Variants of a minibinder against a Cycloclasticus thioesterase family protein

The starting design is a 71-residue minibinder that lays its third strand alongside a strand of its target, a thioesterase family domain-containing protein from Cycloclasticus. All structures and binding outcomes described here are computed, and none is measured.

Target sequence: MTRLSITYPEHTLFSCTLPVRIGDINYGQHLAHDKLISMLHEARAQFFIHVGMQESNIAGLGIIMADLSICYQAEAFHPDQLNIDIAIEDPSRCGFNMLYQVSKNNGETIIATAKTGLLFMDYHKKKISAMPKEFKQLIDPDL

Starting binder sequence: GFRLIDASASYEIDEDGFYVQTYTYTFRDGNQTQILFANVYGHIDDPEYPVVHLLEDDEGPYVETEYVPKN

Co-folded model of the target and the binder:
Amino acid sequence: MTRLSITYPEHTLFSCTLPVRIGDINYGQHLAHDKLISMLHEARAQFFIHVGMQESNIAGLGIIMADLSICYQAEAFHPDQLNIDIAIEDPSRCGFNMLYQVSKNNGETIIATAKTGLLFMDYHKKKISAMPKEFKQLIDPDL
Amino acid sequence: GFRLIDASASYEIDEDGFYVQTYTYTFRDGNQTQILFANVYGHIDDPEYPVVHLLEDDEGPYVETEYVPKN
């Protein structure tokens, strides 16, 4: 079950800054919605690199996106620099939610809020798999 | 509140019979847009097939997958 409503949580795990490129602009002269989704994927990839992992290989497993909810709150333009804050919530046997808050002007303007439901997958067997211990320890070091 | 303005679905299957179904729902409230996207993974030999429902309750729209036995 995936709800439309999104609340960005209190604590941020990772932040990065990504530019709006001229190729990301639609005919309305603002950042296209699909290009913003692609920027969220880039930020997620940077998060995994930051923690010494790869989205395609965490203890032999990959990450797939089961669902996405995104609320577009304001428009972004070239050459805006977007701050993307990432948090993780709702760990389960096979997955977790990643939360994103996209802003500009040092957080003064919120562009979008998003949530992705993410699952671990064995790409060789094409089966959803349990969260590896390495990732569990990353998000809950008391385990 | 947010109203549904677009719904789309796609289906991709590989040579081994593994598929992904993708559902995309676009909602609008004034000048704000929300998108709800769901992937359903499976295999053509599974005894059940997935049916994706867009539903609403007092907390708003949500997506749920029902698994239905094949005849």

Backbone hydrogen bonds pair binder Thr33, Ile35, Phe37 and Asn39 with target Tyr72, Ile70, Leu68 and Ala66, respectively. The binder's fifth strand runs along the target's N-terminus, from Met1 to Leu4. Each variant is compared with the reference, the best design so far, which is initially the starting design. All changes are in the binder.

A38R is predicted to weaken binding. Binder Ala38, in the third strand, only grazes target Ala66 and Asp67. With arginine there, the complex cannot be modelled reliably, so no contacts explain the loss. Alanine stays.

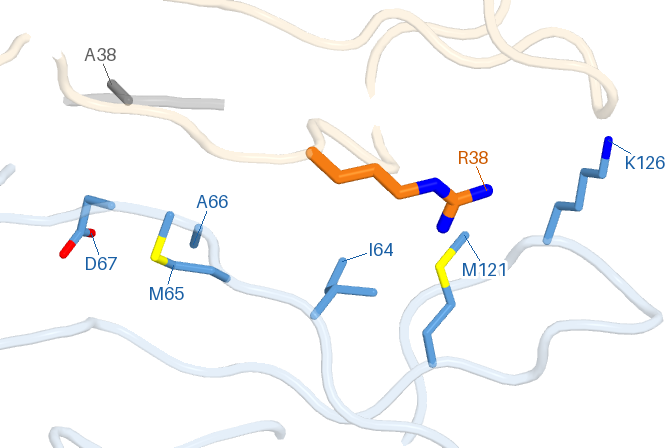
A38R overlaid on the earlier pose near target Ala66 and Asp67, with the old side chain gray, the new one orange and target residues blue. Each close-up shows one of several predicted models, with close polar atoms joined by dashes; some don't hold up in repeat predictions, and the text doesn't count them.

If F37I is tested, it should come out far ahead of the reference, according to the prediction. Binder Phe37 rests against target Met65 and Leu68, whereas isoleucine keeps only the packing and backbone hydrogen bond with Leu68. A smaller, β-branched side chain, well suited to strands, may let the paired backbones settle more comfortably. This variant becomes the reference.

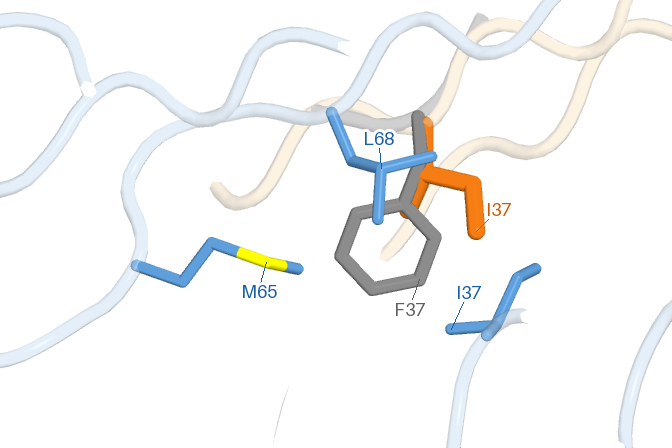
The binder change F37I, with the target's Ile37, Met65 and Leu68.

The modelled interaction of the I35Y variant loses strength against the reference. Binder Ile35 pairs with target Ile70 and leans on Tyr72. Tyrosine preserves this, adding packing against Ile70 and a hydrogen bond to target His33, but binder Thr33 loses its packing on Tyr72. The ring may crowd this end of the strand, and isoleucine is retained.

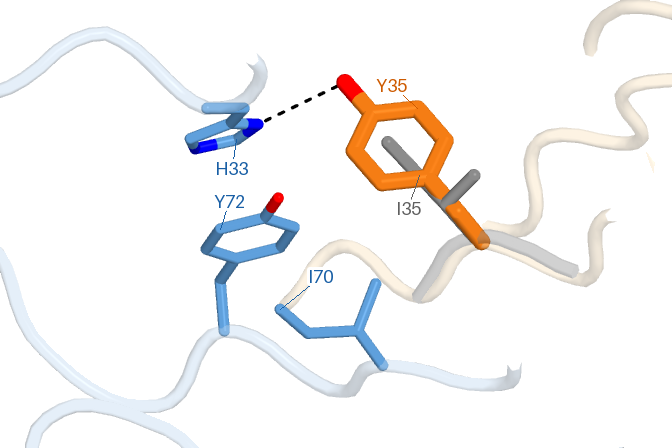
I35Y beside target His33, Ile70 and Tyr72.

Y41E is expected to make the binder far less potent at binding the target. Binder Tyr41, in the third strand, lies against target Ile64 and hydrogen-bonds to the backbone of Met65. The glutamate variant has no dependable placement and is dropped. A charged carboxylate is probably a poor substitute for a ring beside the nonpolar Ile64.

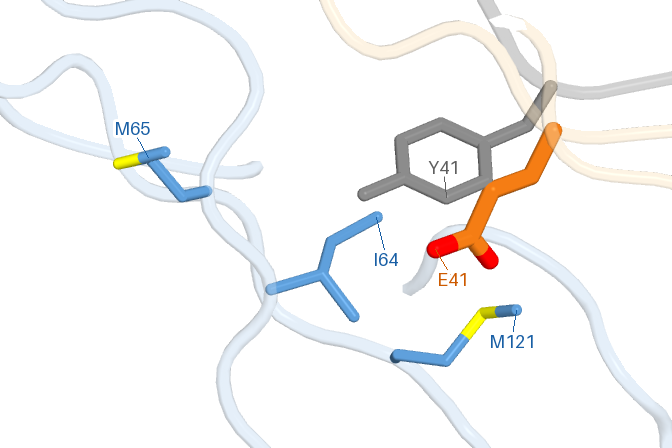
Y41E with target Ile64, Met65 and Met121.

The computed verdict on Y62F is essentially unchanged binding. Either ring at this fifth-strand position contacts target Met1 and Arg3, suggesting that the hydroxyl contributes little. The reference keeps tyrosine.

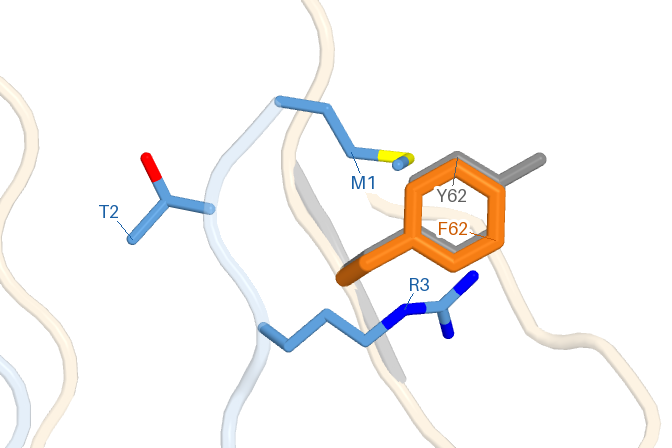
Y62F alongside target Met1, Thr2 and Arg3.

No appreciable effect on affinity is expected from P61L. Like binder Pro61 in the fifth strand, leucine touches target Leu4 and forms a backbone hydrogen bond with it. The proline ring thus seems dispensable, but the change is not carried forward.

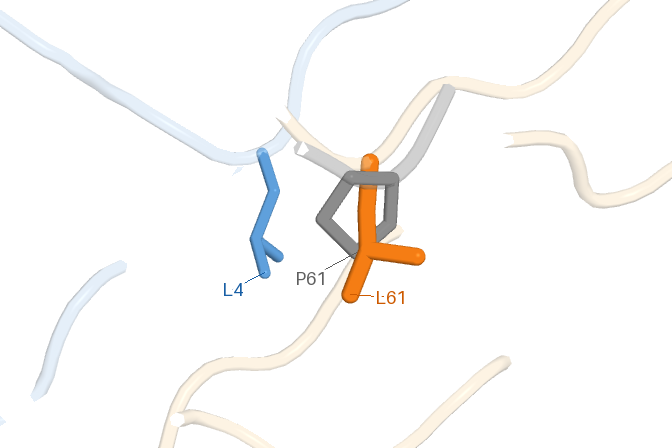
P61L next to target Leu4.

For I37W, predicted binding deteriorates sharply. Tryptophan keeps the contacts of binder Ile37 with target Leu68 and also reaches Met65, Ala66 and Asp67. Both aromatic residues tried here touch more of the target than isoleucine and fare much worse, which suggests that bulk strains the strand pairing. Isoleucine remains.

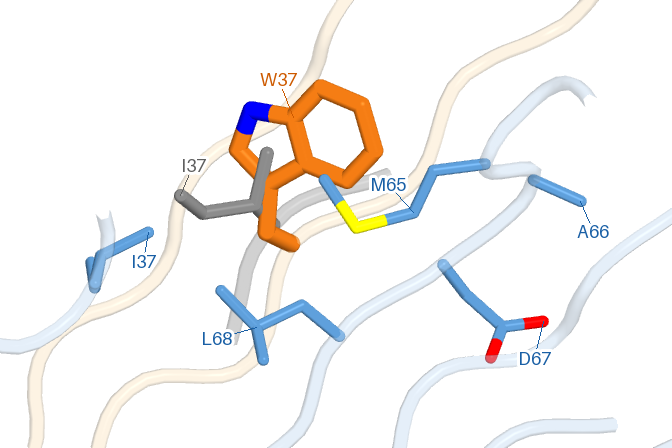
I37W near the target stretch from Met65 to Leu68.

In a test, Y41M would be expected to fall behind the reference. Methionine maintains the packing of binder Tyr41 on target Ile64 but loses the hydrogen bond to the Met65 backbone. Given the larger loss with glutamate, both nonpolar contact and a hydrogen-bond donor appear useful here. Tyrosine is kept.

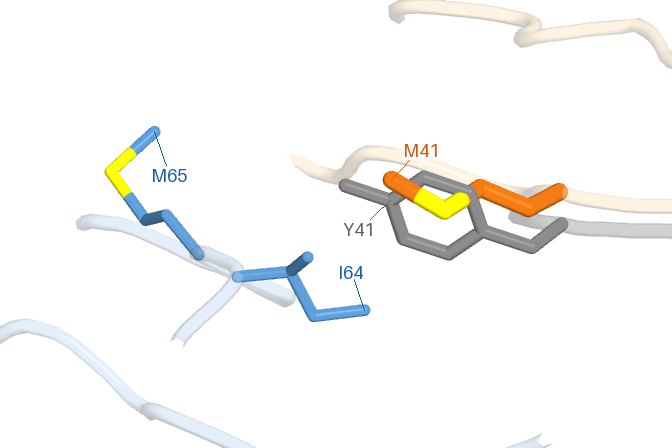
Y41M with target Ile64 and Met65.

The E59Q variant roughly keeps the predicted binding strength of the reference. Binder Glu59, in a loop, forms a salt bridge with target Arg3, and glutamine stays in contact without the charge pairing. Binder Asp57 also pairs with Arg3, and binder Gln34 gains a hydrogen bond to target Ser69, either of which might cushion the loss. The reference stands.

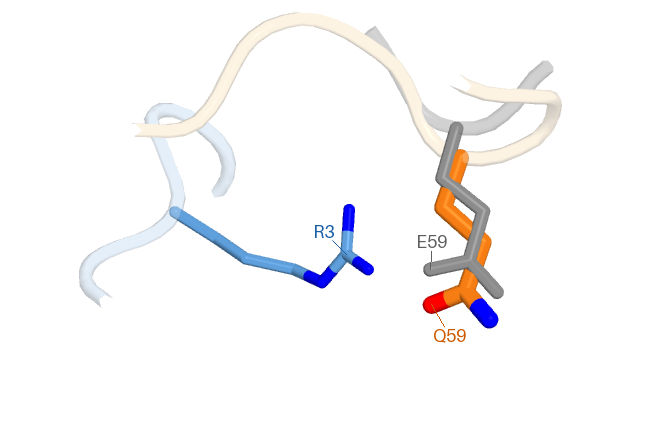
E59Q beside target Arg3.

L36I leaves the binder about equally potent in the prediction. Both isomers, in the third strand, sit against target Thr2 and Leu4. Hydrogen bonds from binder Gln34 and Pro61 to the Leu4 backbone disappear, at no evident cost. Leucine is retained.

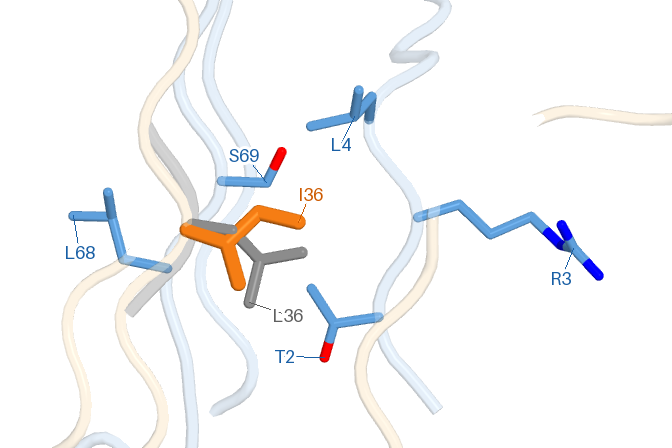
L36I among target Thr2, Arg3, Leu4, Leu68 and Ser69.

The verdict on P61E is reduced binding in the model. Glutamate sustains none of the contact that binder Pro61 makes with target Leu4. The binder shifts, and its Phe2, Leu36 and Glu59 lose their packing on target Leu4, Thr2 and Arg3, respectively. Since leucine is tolerated, the likely problem is a charge beside the nonpolar Leu4. The change is discarded.

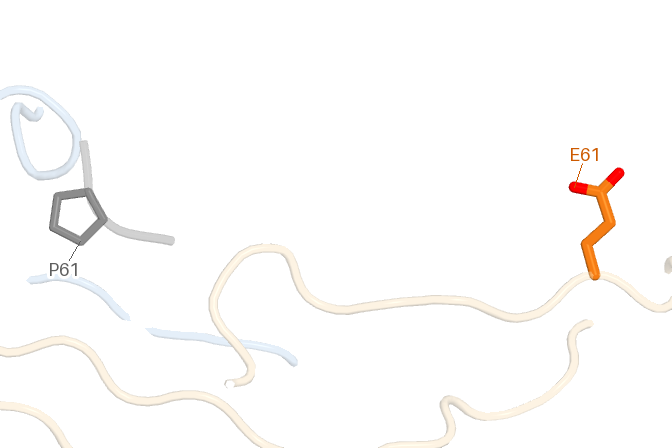
P61E with the old binder overlaid on the new pose, and no target residue near enough to be drawn.

The predicted effect of Q34A on affinity is beneficial. Binder Gln34, in the third strand, contacts target Leu4 and Cys71 and hydrogen-bonds to the Leu4 backbone. Alanine gives up that bond yet still touches both residues. Space here may be tight enough that a methyl group fits better than a long polar chain. This variant, which also carries F37I, becomes the reference.

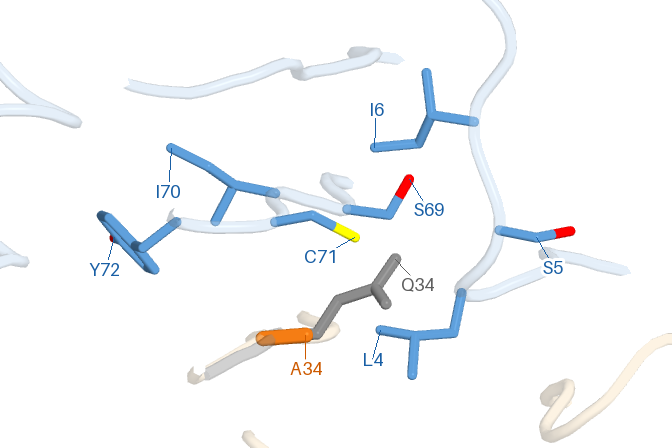
Q34A with target Leu4, Cys71 and their neighbours.

With A34I, computed binding deteriorates greatly. Isoleucine meets target Leu4 and Cys71 just as alanine does. Binder Gln32 and Ile35 gain contacts nearby, while binder Asn39 and Glu59 lose their packing on target Ala66 and Arg3, respectively. The extra volume may disturb how the strand sits, and alanine stays.

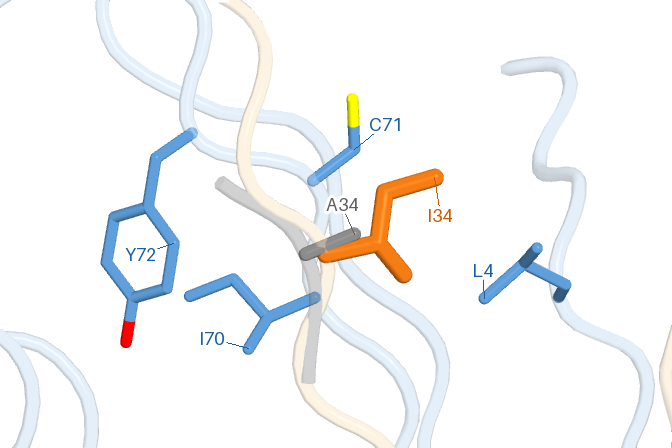
A34I near target Leu4, Ile70, Cys71 and Tyr72.

If tested, A34L is expected to trail the reference by a wide margin. Leucine also preserves alanine's contacts with target Leu4 and Cys71. Binder Leu36 now touches target Ser69, and binder Glu59 again loses its packing on Arg3. As leucine is not β-branched, size is the more plausible shared cause. The reference is unchanged.

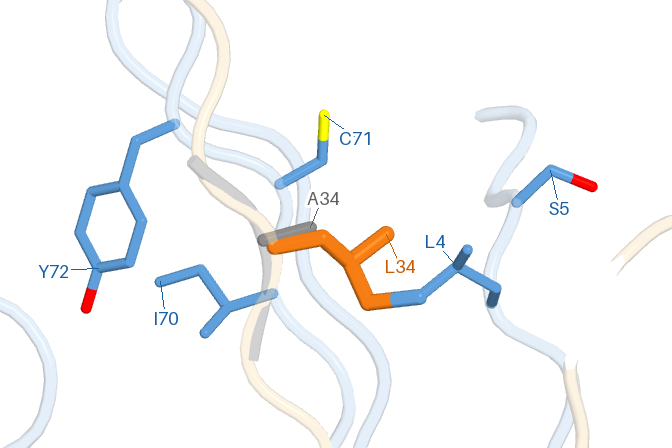
A34L with target Leu4, Ser5 and Ile70 to Tyr72.

The modelled interaction of the I35V variant is about as strong as that of the reference. Valine reproduces isoleucine's backbone bond to target Ile70 and its contact with Tyr72, so a compact β-branched residue appears sufficient. Isoleucine is kept.

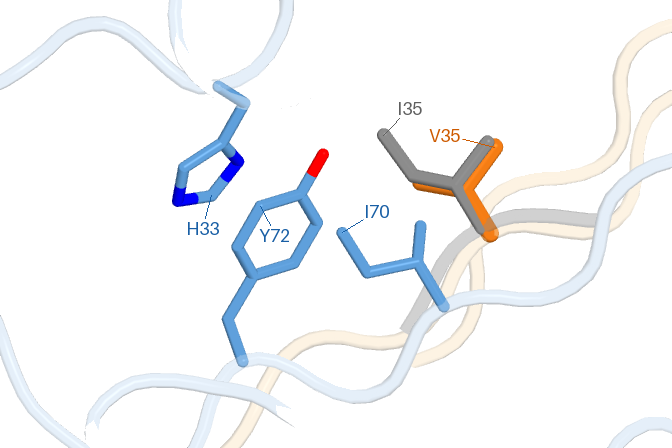
I35V beside target His33, Ile70 and Tyr72.

A38R, now made alongside F37I and Q34A, is predicted to render the binder more potent. Where alanine scarcely reaches the target, arginine forms a salt bridge with target Asp67 and a hydrogen bond to target Thr2, and binder Val63 gains packing on Thr2. The arginine thus links the target's strand to its N-terminus. Its opposite effect in the starting design suggests that it depends on how the binder strand is seated, although the roles of F37I and Q34A in this are not separated. The variant becomes the reference.

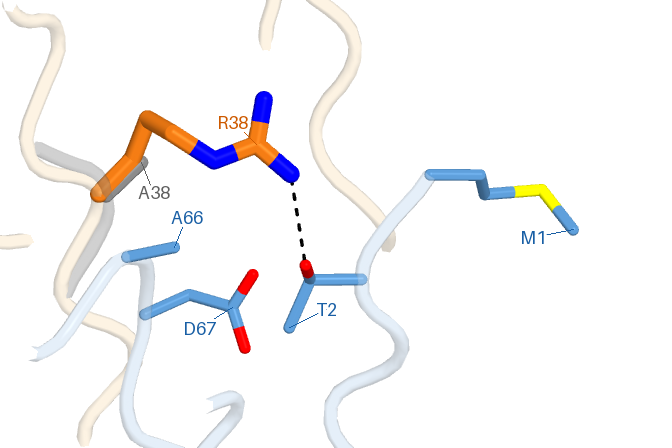
A38R with target Met1, Thr2, Ala66 and Asp67.

The best design overall is Q34A+F37I+A38R, which has a confidently modelled interface and is predicted to bind far better than the starting design.

Final binder sequence: GFRLIDASASYEIDEDGFYVQTYTYTFRDGNQTAILIRNVYGHIDDPEYPVVHLLEDDEGPYVETEYVPKN

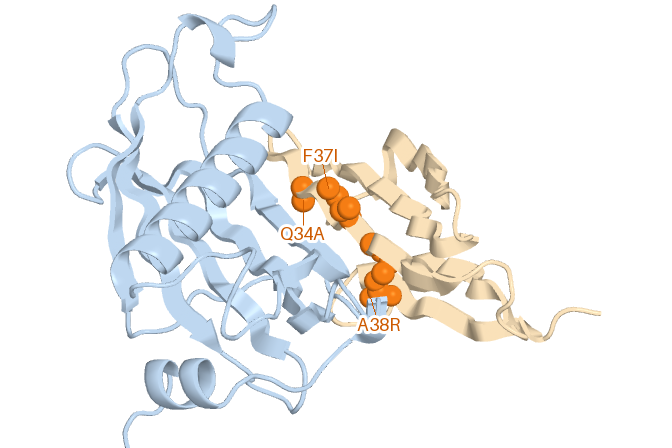
The whole final complex, with the target pale blue, the binder pale orange and the side chains that differ from the start as orange spheres.

For this target, the predictions favor a binder strand that pairs with the backbone from Ala66 to Tyr72 and carries closely fitted side chains. On the binder, that means alanine at 34, isoleucine or valine at 35, leucine or isoleucine at 36, and isoleucine at 37. In that setting, arginine at 38 can reach target Asp67 and Thr2, while tyrosine at 41 supplies both packing on target Ile64 and a hydrogen bond to Met65. Along the target's N-terminus, they favor proline or leucine at binder position 61, and accept tyrosine or phenylalanine at 62 and glutamate or glutamine at 59. They disfavor glutamate at 41 or 61, larger side chains at 34, and aromatic rings at 35 or 37, even where the added bulk touches more of the target.